Designing a minibinder against a Chloroflexota PDZ domain-containing protein

The surface covered by the binder consisted of one face of a short helix and the loops around it. It offered a greasy stretch of leucine, isoleucine, phenylalanine and proline, with several charged side chains nearby. The target was a PDZ domain-containing protein from a Chloroflexota bacterium, and the sequence used may be just one domain of it. All structures and outcomes here are a structural model's predictions, plausible but never checked by experiment.

Target sequence: MAVEVYVAPGEGASDALLDWLEVEEVVADLHDVRDESTLAGAIAAGAFPFPVTVVGEEMIRGFDPVRLRYALFGGEEAGAGVSVGVDSDGRPVVTEVARGSLAEDAGLEEGDIVLDLGGYRSFSIEQLRNVLEAGRPITLGVRRGSELLRLSLPPREMAA

Starting binder, 93 residues: SELDFDALAGRFLSEDEVKRILDALAKRFKDVSISVEDLKDSKLTSVQVFEDGDRQIIILFFETDDGSQIVIRIVVRDGKVISVRVYTLPARR

In silico complex, binder last:
């Protein structure tokens, strides 16, 4: 799957994207739009405003780590970007939320107690982990302190 | 020159101020093919500024009423505009 990026090195969002790609070990064909002929090509392709990441047929505008993770790692490696464990009462609890993850964008927070998996109140932690690792769409009911929240993963995601 | 290109790069100018600056540039640069009248029916959708050595590259993105797009590249060195390029794209929809 070819990954292409249109960036202006030295520009803040472009540098954030390049740093993120390096950390995530993503190999991408880099197009430096400070060069006029490269810019003209990017404009002709509709790859603006910058930075832009192209993954297959999907064009991601700006530095958007949530969409980047979904496009690059969906299903197998991206998951929802959340770890769950069991609290002292035996309930599934969010133990870690990765920065830039689908779980973070959905509003999950460390300490959330998962009460409802897709409308079912009876489920095992293994079922929960499998759903979250697969990254498939799901709605979670969570308790956060005294509040009950319903959170969609992925949130506001355009269809993949 | 009389124009404040640092303010343009700073992204604090209103759309009307940007269009006035472009009108002045079009009068000074014979290579600029876009008329201010074409821009009056357009909406400024984005302004981006890149640093490249001793140059600033300012990119202005406009969309016209029919969905076509106008992209204007302005290069500034030492407070002076040294290049203006205009790209026009047909409506995609």
């Amino acid at each position: 799957m070819a990954v292409e990026v249109y960036v202006a090195p030295g520009e803040g969002a472009s540098d954030a994207l390049l740093d993120w790609l390096e950390v995530e070990e993503v190999v991408a064909d880099l197009h430096d739009v400070r060069d006029e002929s490269t810019l003209a090509g990017a404009i002709a392709a509709g790859a603006f405003p910058f930075p832009v990441t192209v993954v297959g047929e999907e064009m991601i505008r700006g530095f958007d780590p949530v969409r980047l993770r979904y496009a690059l790692f969906g299903g197998e490696e991206a998951g929802a970007g959340v770890s769950v464990g069991v609290d002292s009462d035996g309930r599934p609890v969010v133990t870690e939320v990765a920065r830039g993850s689908l779980a973070e964008d959905a509003g999950l927070e460390e300490g959330d107690i998962v009460l409802d998996l897709g409308g079912y109140r009876s489920f095992s932690i293994e079922q929960l982990r499998n759903v979250l690792e697969a990254g498939r769409p799901i709605t979670l009911g969570v308790r956060r302190g005294s509040e009950l929240l319903r959170l969609s993963l992925p949130p506001r995601e355009m269809a993949a | 020159s009389e124009l404040d290109f640092d303010a343009l790069a700073g992204r604090f100018l209103s759309e009307d101020e940007v269009k006035r600056i472009l009108d002045a540039l079009a009068k000074r640069f014979k290579d600029v093919s876009i008329s201010v009248e074409d821009l009056k029916d357009s909406k400024l959708t984005s302004v981006q500024v890149f640093e490249d050595g001793d140059r600033q590259i300012i990119i202005l993105f406009f969309e016209t009423d029919d969905g076509s797009q106008i992209v204007i590249r302005i290069v500034v060195r030492d407070g002076k505009v040294i290049s203006v390029r205009v790209y026009t794209l047909p409506a995609r929809r």

The binder met the target with a four-stranded sheet. On its first strand, Gln48 hydrogen-bonded to the backbone of the target's Phe50, while the binder's own Phe50 nestled among target Ala8, Glu11, Val33, Arg34 and Phe50. Phe61, on the second strand, covered the target loop of Phe48, Pro49 and Phe50. The third and fourth strands faced the helix, where Arg73 and Arg85 formed salt bridges with target Glu36. A script chose the swaps, and each variant was compared with the best design so far, called the working design.

The first variant combined p.Ile57Val, p.Ile59Leu, p.Tyr87Thr and p.Arg92Gln, and it underperformed in silico. Tyr87 had lain across Ala40 and Ile43 of the target helix, but the much shorter threonine only grazed Ile43. Val57 likewise lost hold of target Arg34. Leu59 settled against target Leu39 and Phe50, and Gln92 removed a positive charge from beside target Arg61, but the lost coverage probably outweighed both. The starting sequence remained the working design.

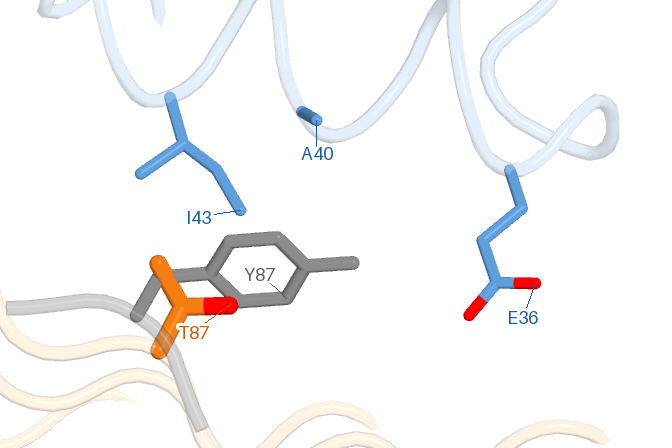
The p.Tyr87Thr swap beside target Glu36, Ala40 and Ile43, with the old side chain gray, the new one orange and target residues blue. Dashes in these pictures mark polar contacts in a single prediction; the discussion ignores those that don't recur across predictions.

With p.Gln48Glu, p.Phe61Trp, p.Val71Arg and p.Leu89Tyr, the binder was far less likely to bind, by the model. It could not be placed reliably, so only the old contacts offered clues. Val71 and Leu89 had rested on target Ile43, and Phe61 and Leu89 on target Phe48. Bulkier side chains, one of them charged, may have overcrowded that greasy patch.

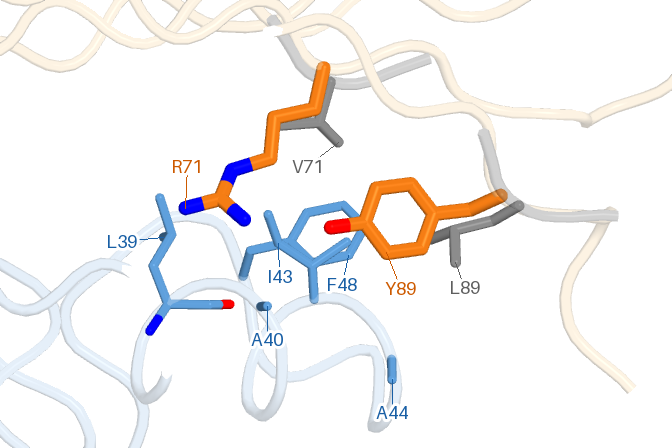
The p.Val71Arg and p.Leu89Tyr swaps, overlaid on the earlier pose, with target Leu39, Ala40, Ile43, Ala44 and Phe48.

The set p.Ile57Lys, p.Gln69Leu, p.Arg73Leu and p.Leu89Met was expected to give a weaker binder and was dropped. Leu73 kept arginine's contact with target Leu39 but could not form the salt bridge to Glu36, a plausible cost. Met89 stayed on target Ile43 and exchanged Phe48 for Ala44, while Leu69 touched Phe48 as glutamine had. Lys57 replaced a nonpolar contact with target Arg34 by a hydrogen bond to its backbone.

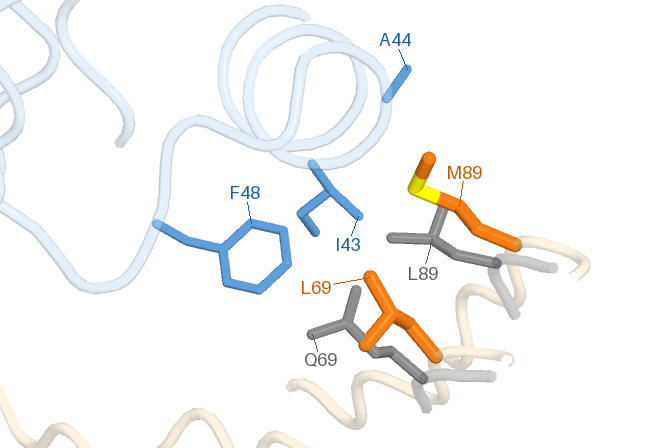
The p.Leu89Met and p.Gln69Leu swaps near target Ile43, Ala44 and Phe48.

Next came p.Phe50Leu, p.Ile57Leu, p.Phe61Leu and p.Arg92Lys, which together were expected to hurt badly. No dependable arrangement of the complex emerged. The binder gave up both the ring beside target Val33 and Arg34 and the ring over target Phe48 and Pro49. Leucine is also hydrophobic, but its smaller, forked shape may have fitted one or both sites poorly.

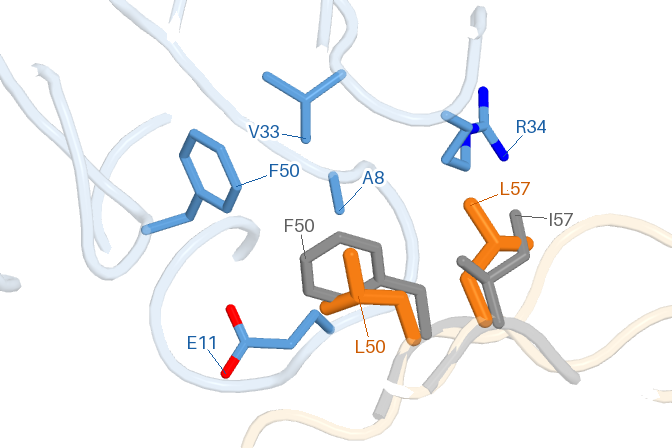
The p.Phe50Leu and p.Ile57Leu swaps with target Ala8, Glu11, Val33, Arg34 and Phe50.

A variant carrying p.Arg55Gln and p.Arg85Leu underperformed by a wide margin in silico, and its position on the target became uncertain. Arg55 had merely brushed target Arg34, whereas Arg85 had paired with target Glu36. Losing that charge pair was the likelier cause, although the swaps were not tested separately.

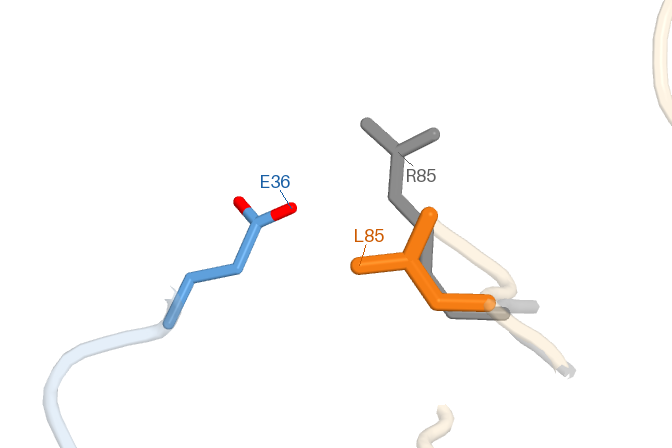
The p.Arg85Leu swap opposite target Glu36.

Combining p.Ser46Pro, p.Gln48Phe, p.Phe50His and p.Leu89Gln was expected to yield a much weaker binder. The model found no convincing fit. Most of these swaps fell on the first strand, where proline could disturb the backbone and phenylalanine lacked the amide with which Gln48 could bond to the target's Phe50 backbone. Histidine and glutamine also brought polar groups into formerly hydrophobic contacts.

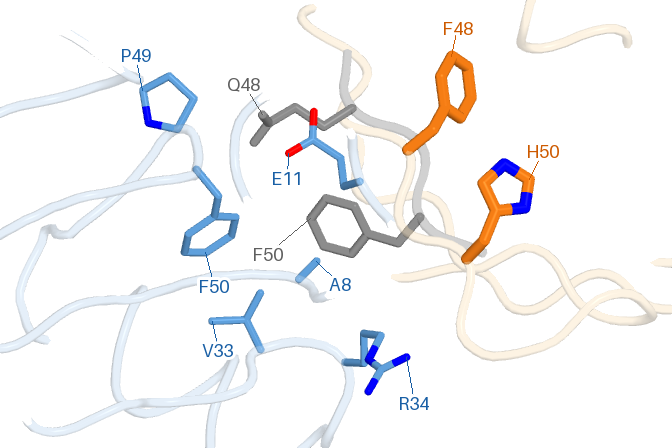
The p.Phe50His and p.Gln48Phe swaps, overlaid on the earlier pose, with target Ala8, Glu11, Val33, Arg34, Pro49 and Phe50.

The pair p.Arg73Phe and p.Tyr87Lys left the binder much less likely to bind, by the model, and without a settled placement. Both positions had faced the target helix. Phenylalanine could not balance the charge of Glu36, and lysine was presumably a poor substitute for a broad ring over Ala40 and Ile43.

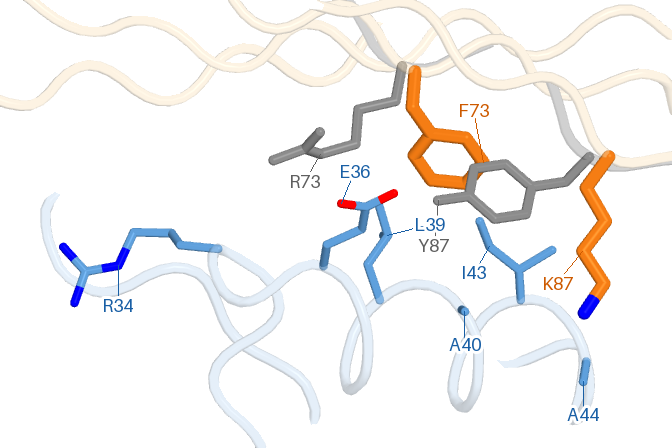
The p.Tyr87Lys and p.Arg73Phe swaps, overlaid on the earlier pose, with target Arg34, Glu36, Leu39, Ala40, Ile43 and Ala44.

Introducing p.Gln48Arg, p.Phe50Arg, p.Ile57Leu and p.Arg73Lys was also expected to hurt severely. With no trustworthy complex to inspect, one inference was that arginine at binder position 50 put a positive charge into a partly greasy site next to target Arg34. Lys73 preserved the charge facing target Glu36, but its own effect could not be separated out.

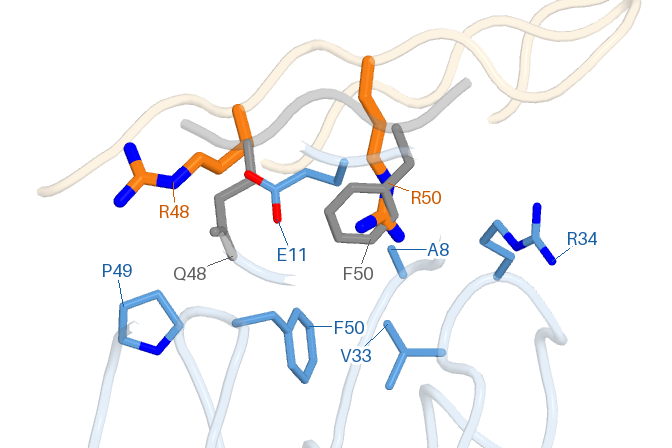
The p.Phe50Arg and p.Gln48Arg swaps, overlaid on the earlier pose, with target Ala8, Glu11, Val33, Arg34, Pro49 and Phe50.

The variant with p.Phe50His and p.Arg85Met greatly underperformed in silico. Its docking was unresolved. Methionine has a long chain, like arginine, but no charge to offer target Glu36, and histidine again set a polar ring beside target Ala8 and Val33. Either change could have been responsible.

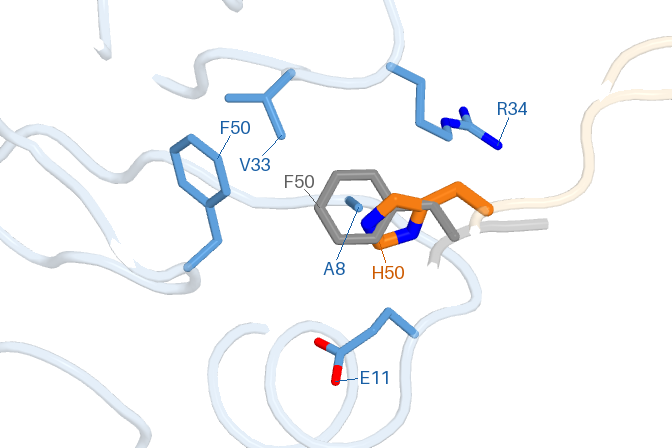
The p.Phe50His swap, overlaid on the earlier pose, with target Ala8, Glu11, Val33, Arg34 and Phe50.

After p.Ser46Tyr, p.Asp52Tyr, p.Ile59Trp and p.Leu89Trp, a far weaker binder was expected. Ser46 and Ile59 had only skimmed target Pro49 and Leu39, respectively, but a light contact need not mean room for a large ring. Asp52 and Leu89 had already sat against the target. Crowding was a reasonable guess, though the model gave no firm placement to check it against, and the starting design stayed in place.

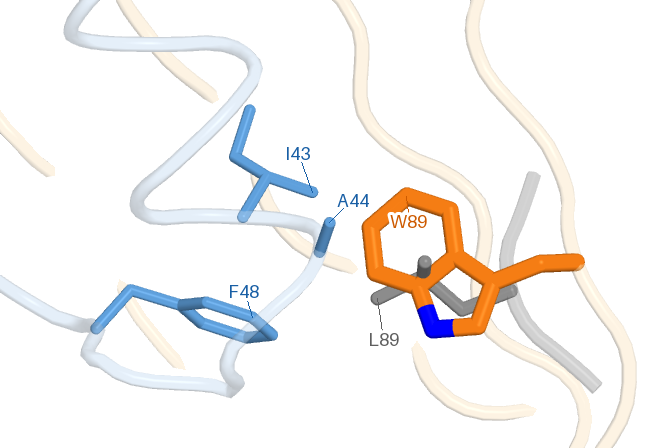
The p.Leu89Trp swap, overlaid on the earlier pose, with target Ile43, Ala44 and Phe48.

A variant bearing p.Arg55Leu and p.Gln69His outperformed the working design in silico and replaced it. His69 lay against target Phe48, as glutamine had, now offering a flat ring to an aromatic neighbor. Leu55 made no lasting contact, but the swap removed a positive charge near target Arg34 and may have eased repulsion. Elsewhere, binder Glu51 gained a backbone-mediated hydrogen bond with Arg34, and Leu89 slipped off target Ile43. These modest shifts did not show which swap mattered.

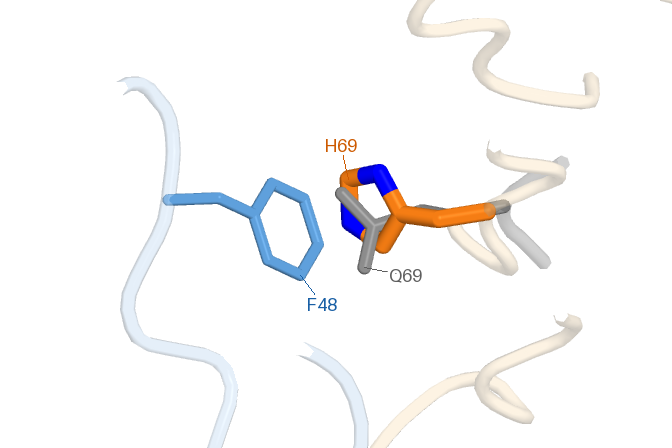
The p.Gln69His swap next to target Phe48.

On that background, p.Val49Ile, p.Phe50Tyr, p.Ile59Leu and p.Arg85Glu made the binder far less likely to bind, by the model, and were discarded. The complex could not be predicted with any assurance. Glu85 put a negative charge opposite target Glu36, probably turning attraction into repulsion. Tyrosine also added a hydroxyl that the site around target Ala8 and Val33 may not have accommodated.

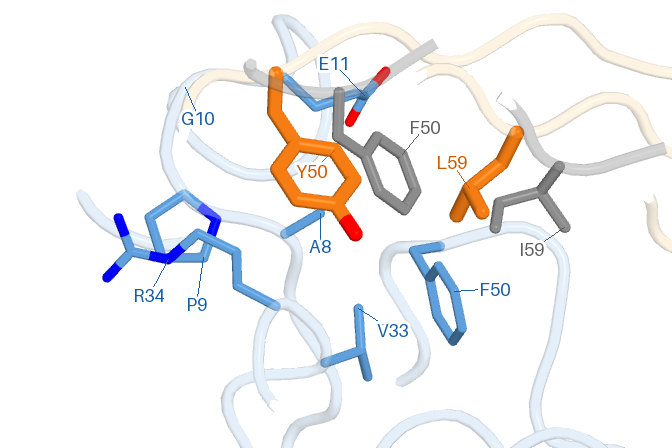
The p.Phe50Tyr and p.Ile59Leu swaps with target Ala8, Pro9, Gly10, Glu11, Val33, Arg34 and Phe50.

Together, p.Phe50Met, p.Ile59Leu, p.Val81Pro and p.Leu89Lys were expected to help, and all were carried into the working design. The flexible Met50 kept contact with target Ala8, Val33 and Arg34, while Leu59 reached target Leu39 and Phe50. Leu89 had been touching target Ala44 and Phe48. Its replacement, lysine, stretched along Ile43, Gly46 and Phe48 and hydrogen-bonded to the Ala44 backbone, a good use for a greasy stem with a polar tip at the end of a helix. Binder Glu51 also gained a backbone-to-backbone hydrogen bond with target Pro9 and a contact with Gly10, while Pro81 stayed clear of the target. The credit belonged to the group, especially as Leu59 had also appeared in variants that lost ground.

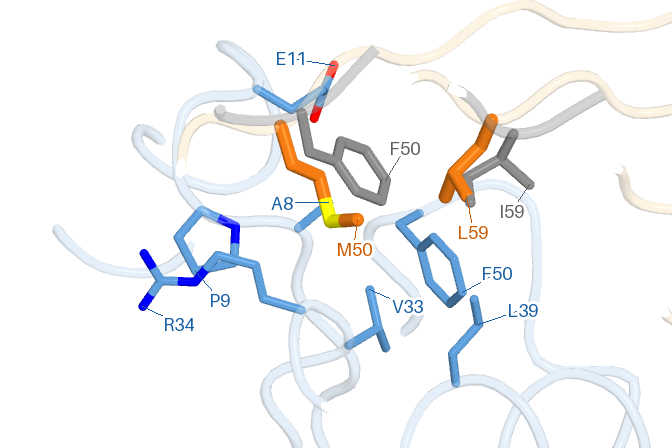
The p.Phe50Met and p.Ile59Leu swaps with target Ala8, Pro9, Glu11, Val33, Arg34, Leu39 and Phe50.

Adding p.Val49Asp and p.Asp52Glu was expected to weaken binding, and neither was kept. Asp52 by then formed a salt bridge with target Arg34, and the longer glutamate kept the contact without the bridge. Asp49, like valine, only brushed target Gly10 and Glu11, but it brought a negative charge close to that glutamate. Either could have contributed.

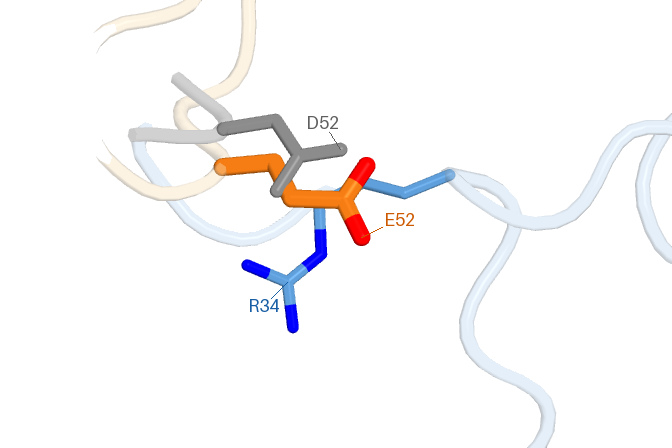
The p.Asp52Glu swap beside target Arg34.

With p.Val49Ser and p.Glu51Asp, the binder performed about the same in silico, so the working design stood. Ser49 retained the faint contact with target Gly10 and Glu11. Asp51 kept the hydrogen bond with target Arg34 but lost the Pro9 bond and the Gly10 contact, while binder Gln48 picked up target Glu11. The Asp52 salt bridge disappeared here too, without evident cost, suggesting that its loss alone might not explain the previous variant.

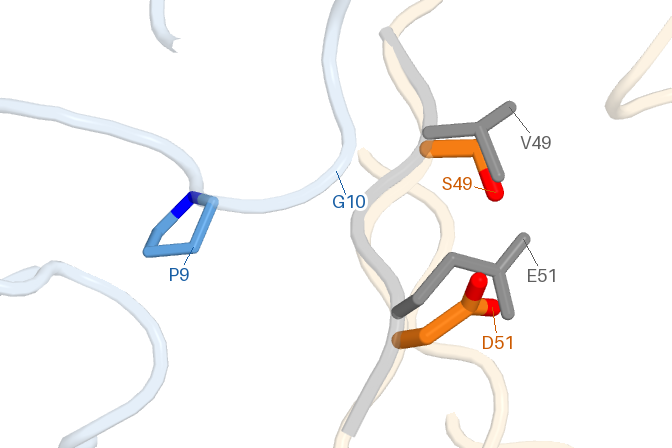
The p.Glu51Asp and p.Val49Ser swaps near target Pro9 and Gly10.

The best design overall therefore carried p.Phe50Met, p.Arg55Leu, p.Ile59Leu, p.Gln69His, p.Val81Pro and p.Leu89Lys. It was expected to be a much stronger binder than the start, and its interface was predicted with confidence.

Final binder: SELDFDALAGRFLSEDEVKRILDALAKRFKDVSISVEDLKDSKLTSVQVMEDGDLQIILLFFETDDGSHIVIRIVVRDGKPISVRVYTKPARR

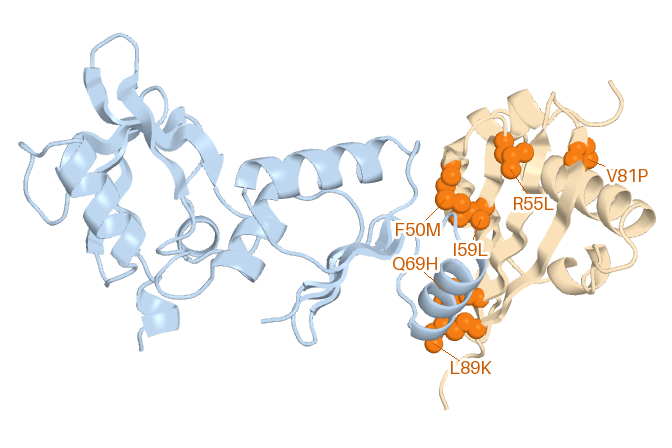
The final complex, with the target pale blue, the binder pale orange and side chains that differ from the start as orange spheres.

For this target, the predictions favored positive charge facing Glu36, supplied by binder Arg73 and Arg85, with Tyr87 hydrogen-bonding to the same glutamate and covering target Leu39, Ala40 and Ile43. Over the greasy patch they favored binder Leu59, Phe61, His69 and Val71, plus a long, slender Lys89 able to reach the target's Ala44 backbone. Along the first strand, they favored Gln48 bonding to the target's Phe50 backbone and a nonpolar methionine or phenylalanine at position 50, with Asp52 and Ile57 against target Arg34.

Since swaps always came in groups, the cautions are inferences. The predictions argued against removing or reversing the charges opposite target Glu36, shrinking binder Tyr87, putting polar groups or leucine at binder position 50, adding an acid near target Glu11, and forcing extra bulk against target Ile43 and Phe48.